Design review: a minibinder for a phage tail terminator protein

The target is a tail terminator protein from an unclassified member of the Caudoviricetes, the tailed phages.

Target sequence: MTELDFLNFVTSKIAAHATLIQFDSSKIKYPNTEIDESNASNFVEILVTYYPGVKLNLKGNKRLFGCVTFRVVSSRDDGLADSVTLAQNFAACLSGLIDNGIVFDEFETKILNHTLSQTQTTTDIPYNQVNANVEFSYVR

Starting binder, 91 residues: SKRYRLYLFGEDGYSAKIYQDDDGWKLKFNGKSDDEELKEAGQFVLNFIKERASEYDEISEEDMEEIAEELMEKVLEKFGDDLDLSVFEEQ

Predicted starting complex, target first:
Amino acid sequence: MTELDFLNFVTSKIAAHATLIQFDSSKIKYPNTEIDESNASNFVEILVTYYPGVKLNLKGNKRLFGCVTFRVVSSRDDGLADSVTLAQNFAACLSGLIDNGIVFDEFETKILNHTLSQTQTTTDIPYNQVNANVEFSYVR
Amino acid sequence: SKRYRLYLFGEDGYSAKIYQDDDGWKLKFNGKSDDEELKEAGQFVLNFIKERASEYDEISEEDMEEIAEELMEKVLEKFGDDLDLSVFEEQ
């Protein structure tokens, strides 16, 4: 399985999940894509990060390790619980899955600096950010 | 100091993770606990790394490579080639 094969697998799973829950697909930012800037709130960004190389491997296989992050951005405090629920709901489509030689861990949730700025400026809008992270590995 | 993480991969994709936190070395399984060989191997690896790590104030990359090579030989000898072991530095 190549990095591209993995990306296609993950993207397909997420798109199918979004359809199942009737989530607006225009509010999902897939890797290397952009979404409409006119609405910066209530969107889900998908990040795929590979960790630097494995030091040692018993069978000599080239095993890749990394993380899929579901980054949910919402404006203001009043969306935090919904943002946590949304991030975890999306992560659940991968969490603990063993499929096509891919091993996904259970998701972990991180709430990133939920202290909202009440500073109203022409350029700044306070955000809540919730990340749900699913670590993965597979043999390349 | 650098931290390291070890994974054992058993049958059907089940895995054990051996990792460091502020309280020391820990063992965590992926979802299920009914793979007896994986449980046994995971505990073996945890005990081995805890003992070997205690011989060092700080584990260098070279030290970890030596420890990992020894561990790989022991895992192969004790459990055969049914399990796969990976060792890498945490980011």

The site spans strands and loops of the target, taking in the stretch from Y51 to F65 along with I98, V103, D105, E106, E135 and S137. Every structure described here, and every verdict on whether a substitution helps or hurts binding, is computed rather than measured. Each round starts from the best design so far, and only substitutions that improve on it are carried forward.

1. The first round makes Y7L/V87F. Binder Y7 rests against target F65, and binder V87 pairs its backbone with target K55 and L56. Binding is predicted to hold. Both interactions survive, and the new ring also lies against K55 and L56. Binder E65 and E69 pick up contacts too, so the contacts leave the lack of gain unexplained.

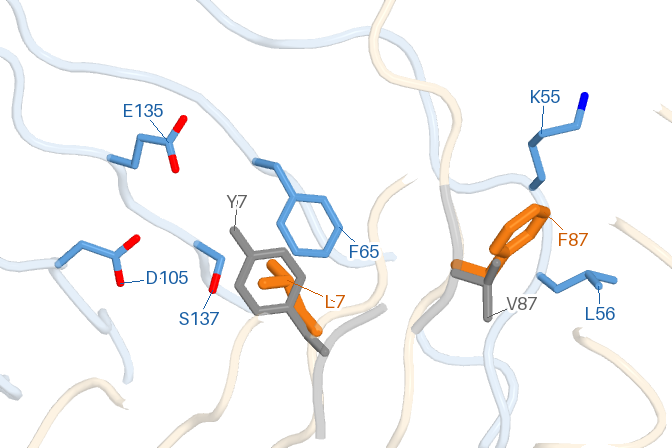
Y7L/V87F near target K55, L56 and F65, with old side chains in gray, new ones in orange and target residues in blue. Dashes in these pictures mark polar contacts in a single prediction; a bond that most other predictions lack is treated as absent in the text.

2. G13M/K17Y changes binder G13, which grazes target I98 and V103, and binder K17, which grazes target D105 and E135. With this pair, engagement will likely be severely impaired. The binder can no longer be placed with confidence. Either bulky side chain may be hard to accommodate, but their effects cannot be separated.

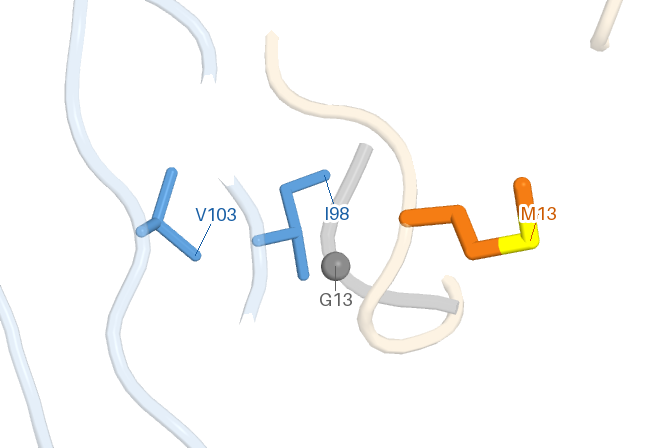
G13M beside target I98 and V103.

3. D84E lengthens a binder residue that lies against target K59 and hydrogen-bonds to its backbone. There is reason to expect neither stronger nor weaker binding. The glutamate trades that hydrogen bond for a salt bridge with target R63, while binder M72 and F88 lose some packing. The gain and losses may cancel.

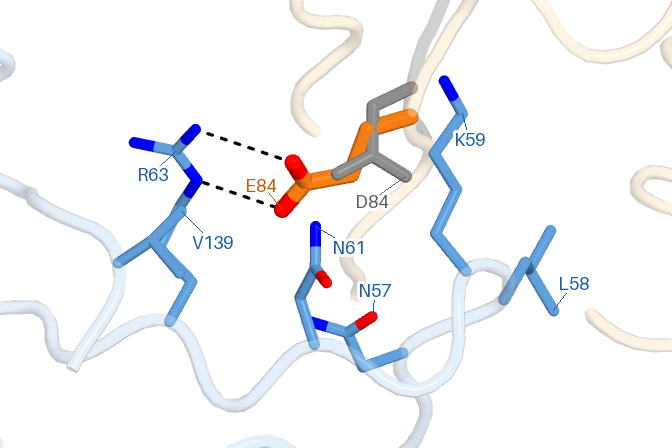
D84E with target N57, K59, N61 and R63.

4. D81N/D84E repeats that substitution and also changes binder D81, which has a backbone hydrogen bond to target K59. The predicted consequence is preserved binding. Binder N81 only brushes K59, but its neighbor D82 takes up a backbone bond there, and E84 reaches target N57 and R63. The polar contacts seem to rearrange without net benefit.

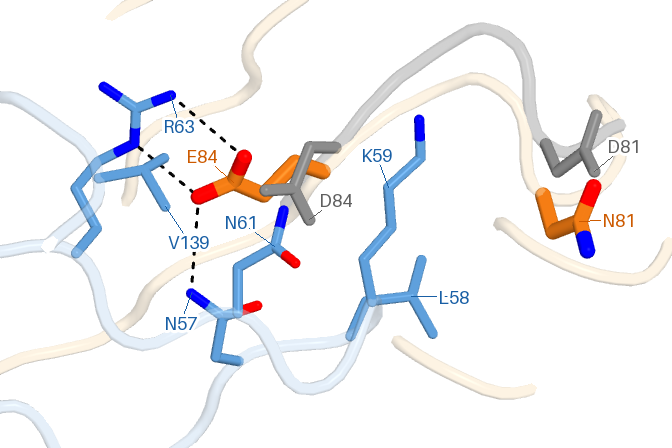
D81N/D84E with target N57, K59 and R63.

5. F9H/D12L alters binder F9, which sits against target R63 and F65, and binder D12, at the fringe of target I98. In short, there is likely no change. The histidine keeps both packing partners and hydrogen-bonds to target S137, while the leucine finds no lasting partner. One flat ring can apparently stand in for another here.

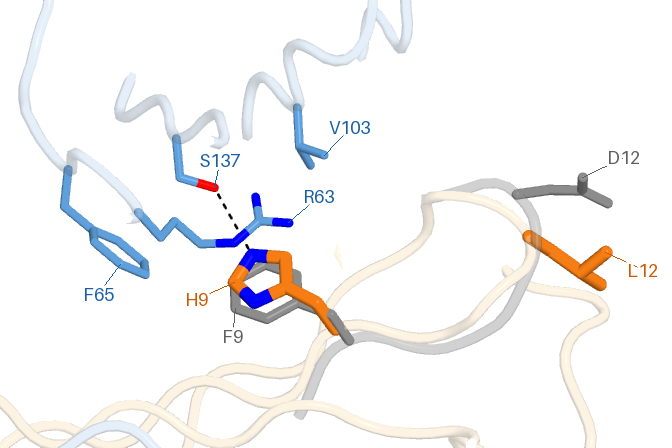
F9H/D12L with target R63, F65, V103 and S137.

6. R5E reverses the charge of a binder residue that forms a salt bridge with target E135. Predicted binding worsens. The glutamate makes no stable contact with the target, and the likely cause is the lost bridge, perhaps compounded by repulsion between the two acids.

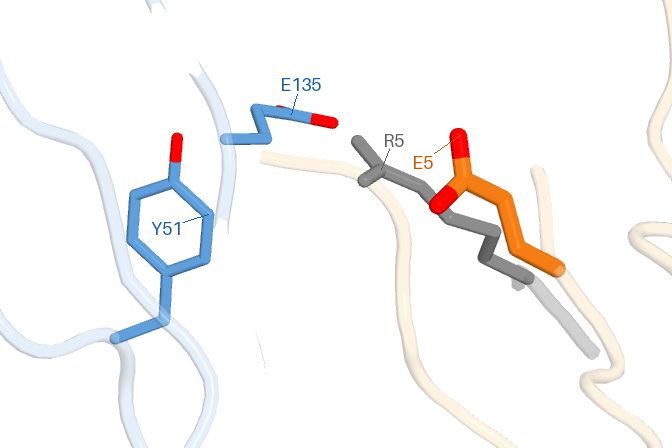
R5E with target Y51 and E135.

7. L76E puts a charge on the binder's second helix, where the leucine has no consistent contact with the target. Engagement will likely be preserved. The glutamate does not engage the target either, which may be why it matters so little.

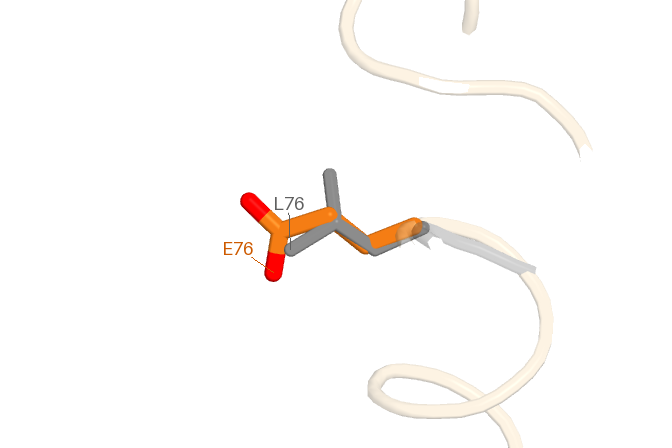
L76E, with no target residue near enough to be drawn.

8. R5Y/E69F replaces binder R5, the partner of target E135, and binder E69, which skims target L56. Weaker binding is expected. No reliable binding arrangement emerges, so there are no new contacts to read. Loss of the salt bridge would fit round 6, though E69F may contribute.

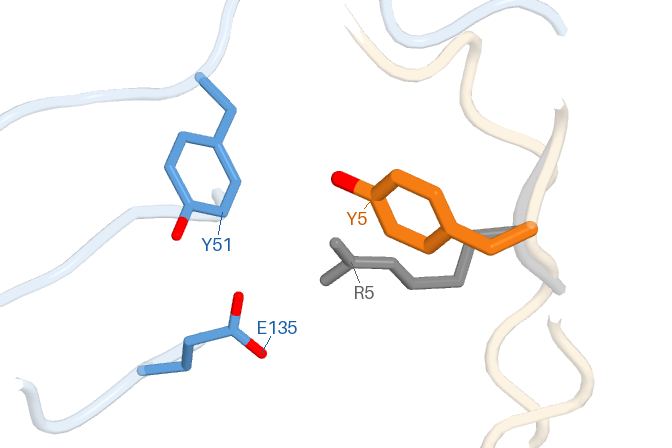
R5Y with target Y51 and E135.

9. E69K/F88I changes binder E69, again just touching target L56, and binder F88, which lies against target V54 and F65. The modelled consequence is strengthened binding, and this becomes the best design so far. Both new residues keep much the same contacts, while binder Q91 gains packing against target Y51. The smaller, β-branched isoleucine may suit the strand better, but neither substitution is tested alone, so the credit belongs to the pair.

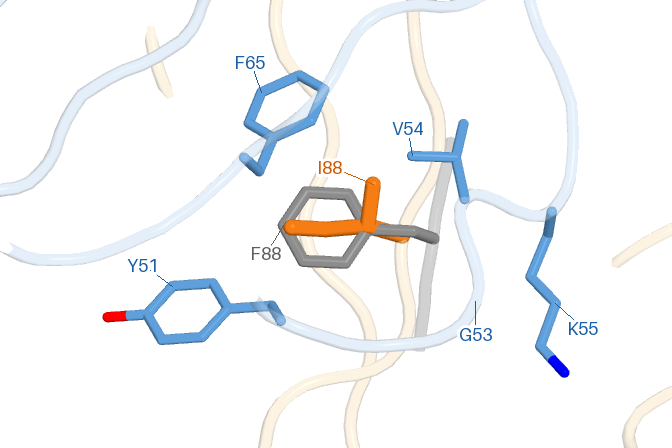
F88I among target Y51, V54, K55 and F65.

10. F9Q/N30A removes the binder ring that meets target R63 and F65, along with binder N30, which hydrogen-bonds to the backbone of target F104. The short version is likely worse binding. The glutamine keeps R63 but loses F65, the alanine scarcely reaches target D105, and binder Q91 leaves target Y51. Since histidine kept F65 and was tolerated, losing that contact is a plausible cause, though N30A may share the blame.

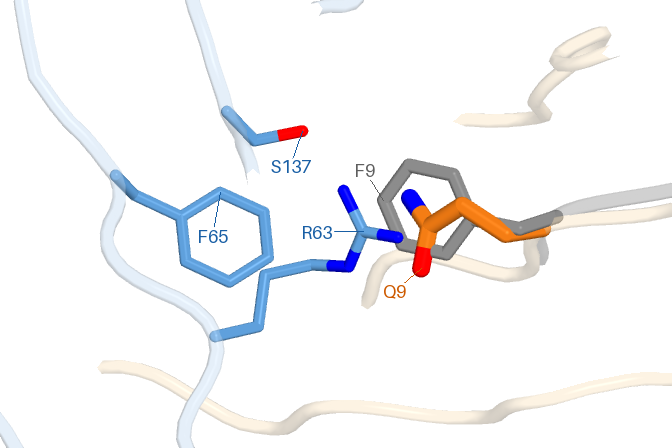
F9Q with target R63, F65 and S137.

11. V75L/L83M changes two binder residues that lightly touch target L58, with L83 also brushing target K59. Binding worsens in the prediction. Binder L75 has no stable target contact and M83 stays marginal. Binder M72 loses its packing against target N57, and binder D84 loses the hydrogen bonds it now makes to target N57 and N61. Altered packing within the binder may displace these neighbors.

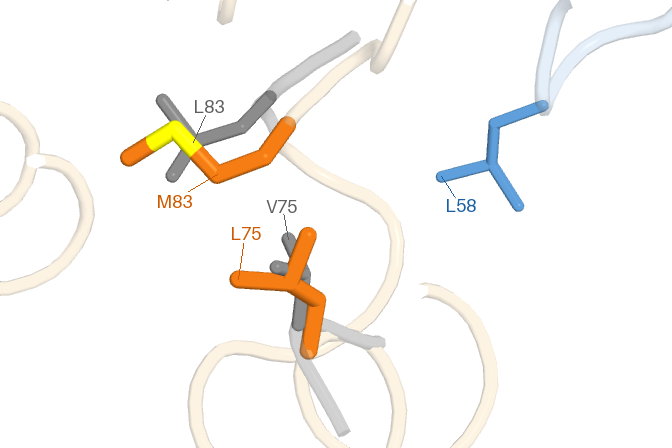
V75L/L83M near target L58.

12. L85H acts on the binder's fourth strand, where L85 both pairs its backbone with target L58 and nestles against it. Engagement will likely be greatly impaired. The histidine still touches L58, but the backbone pairing goes, as do the bridge from binder E61 to target K55 and the contacts of binder M72 with target L56 and N57. A polar ring at this hydrophobic spot seems to shift the surrounding interface.

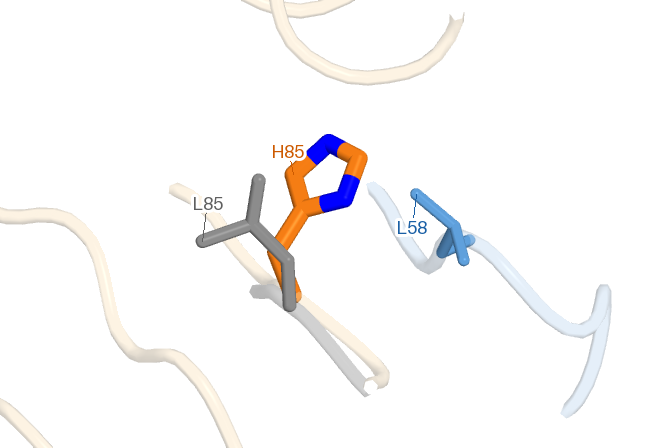
L85H beside target L58.

13. R5Y/K17V replaces binder R5 and K17, which in the best design so far form salt bridges with target E135 and D105, respectively. There is reason to expect weaker binding. Neither new residue holds a contact with the target. This suggests that the acidic patch favors positive partners, although the share owed to K17 is not isolated.

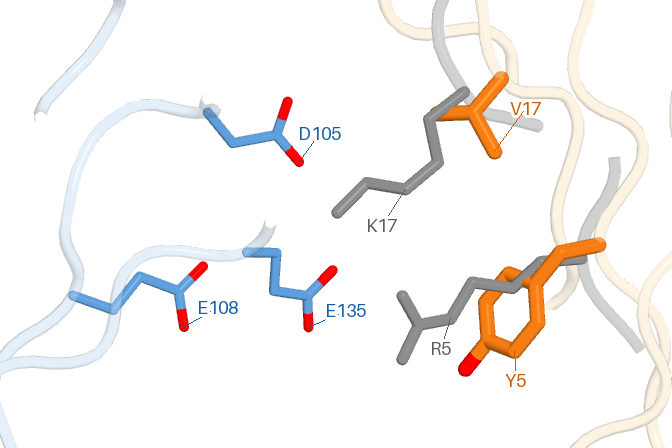
R5Y/K17V with target D105, E108 and E135.

14. L76W enlarges binder L76, which now rests against target L58. The computed consequence is weakened binding. The tryptophan meets target K59 instead, binder M72 loses target L56 and N57, and binder D84 loses its bond to target N61. Glutamate was tolerated here in the starting design, so added bulk is a likelier cause than loss of the leucine.

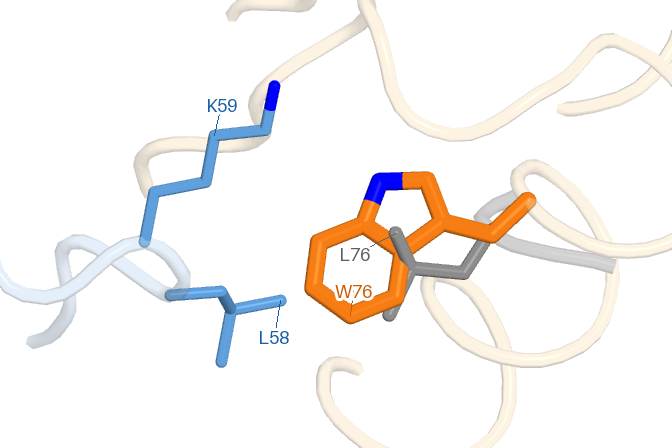
L76W with target L58 and K59.

15. Y7F/A68L takes the hydroxyl from binder Y7, which contacts target F65, and enlarges binder A68, at the edge of target L56. In brief, binding is likely unchanged. The phenylalanine keeps F65, the leucine remains peripheral, and target K55 swaps its salt bridge from binder E61 to E65. Together with round 1, this suggests that the hydroxyl is dispensable.

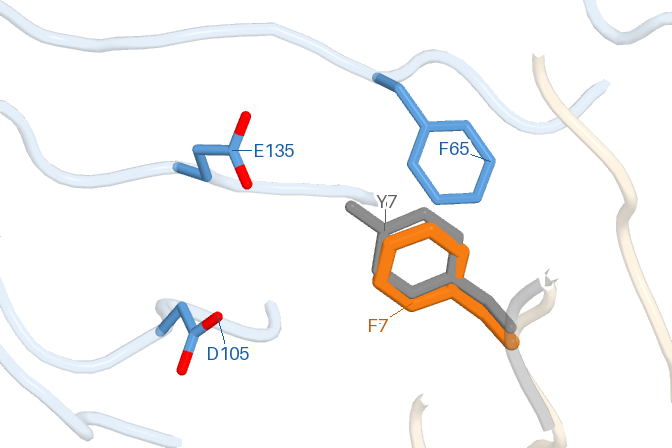
Y7F with target F65, D105 and E135.

16. N30L replaces the binder asparagine that hydrogen-bonds to the backbone of target F104. Predicted binding improves, making this the best design so far. The leucine gives up that bond and settles against target V103 and D105, while binder K28 gains a salt bridge with D105. The added packing and charge pairing probably outweigh a hydrogen bond that water could also supply.

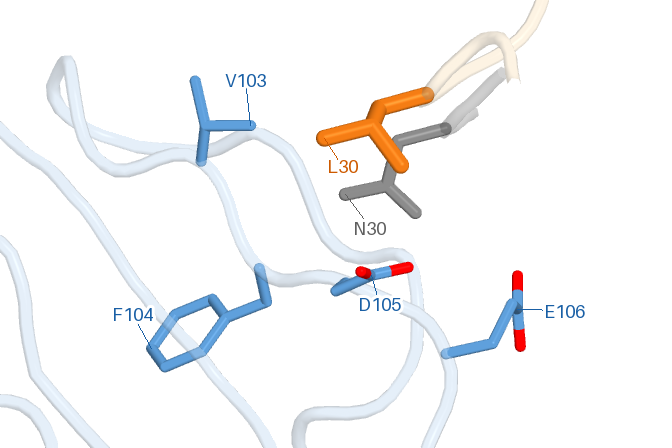
N30L with target V103, F104, D105 and E106.

17. L85Y returns to the binder leucine that packs and pairs backbones with target L58, and whose backbone now also bonds to target N57. Engagement will likely be impaired. The tyrosine keeps both interactions with L58 but loses the bond to N57, as does binder D84, and binder M72 also parts from N57. As with histidine, a ring seems to fit poorly, and the surviving backbone pairing may explain the milder penalty.

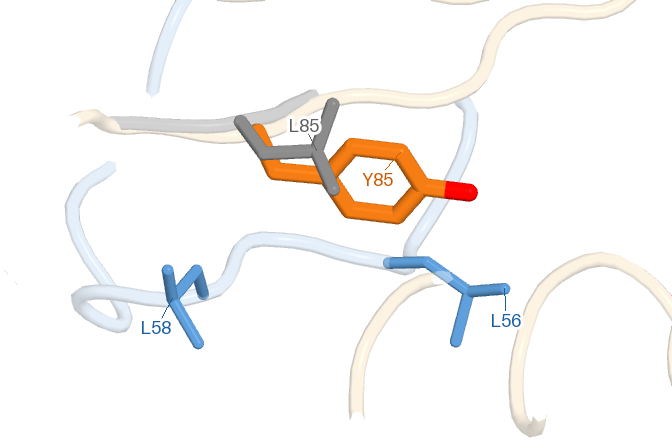
L85Y with target L56 and L58.

The best design overall carries N30L/E69K/F88I, from rounds 9 and 16. It is predicted to bind far better than the starting binder, and its interface is modelled with confidence.

Final sequence: SKRYRLYLFGEDGYSAKIYQDDDGWKLKFLGKSDDEELKEAGQFVLNFIKERASEYDEISEEDMEEIAKELMEKVLEKFGDDLDLSVIEEQ

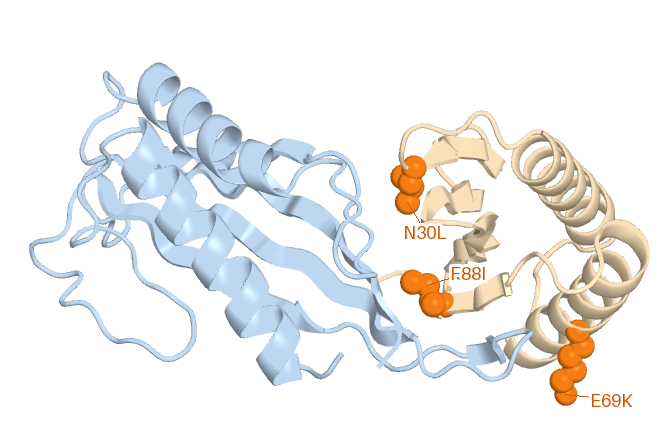
The whole final complex, with the target in pale blue, the binder in pale orange and the N30L/E69K/F88I side chains as orange spheres.

The predictions favor a binder whose fourth strand pairs with target K55, L56 and L58 through the backbones of binder L85 and V87. Position 85 prefers leucine to either ring tried, whereas position 87 tolerates phenylalanine. Binder M72 covers target L56 to L58, and binder D84 bonds to target N57, K59 and N61. Binder I88, against target V54 and F65, is favored in combination with binder K69, which rests on target L56 in the final model.

Across the binder's sheet, the predictions favor side chains at positions 7 and 9 that keep contact with target F65: tyrosine, phenylalanine or leucine at 7, and a ring at 9. They also favor leucine at 30 against target V103, and positive charges at 5, 17 and 28 facing target E135 and D105, with the clearest evidence for R5. The binder changes to avoid are an acid at 5, histidine or tyrosine at 85 and tryptophan at 76, along with G13M/K17Y, F9Q/N30A, V75L/L83M and both combinations containing R5Y, whose predicted costs are known only as pairs.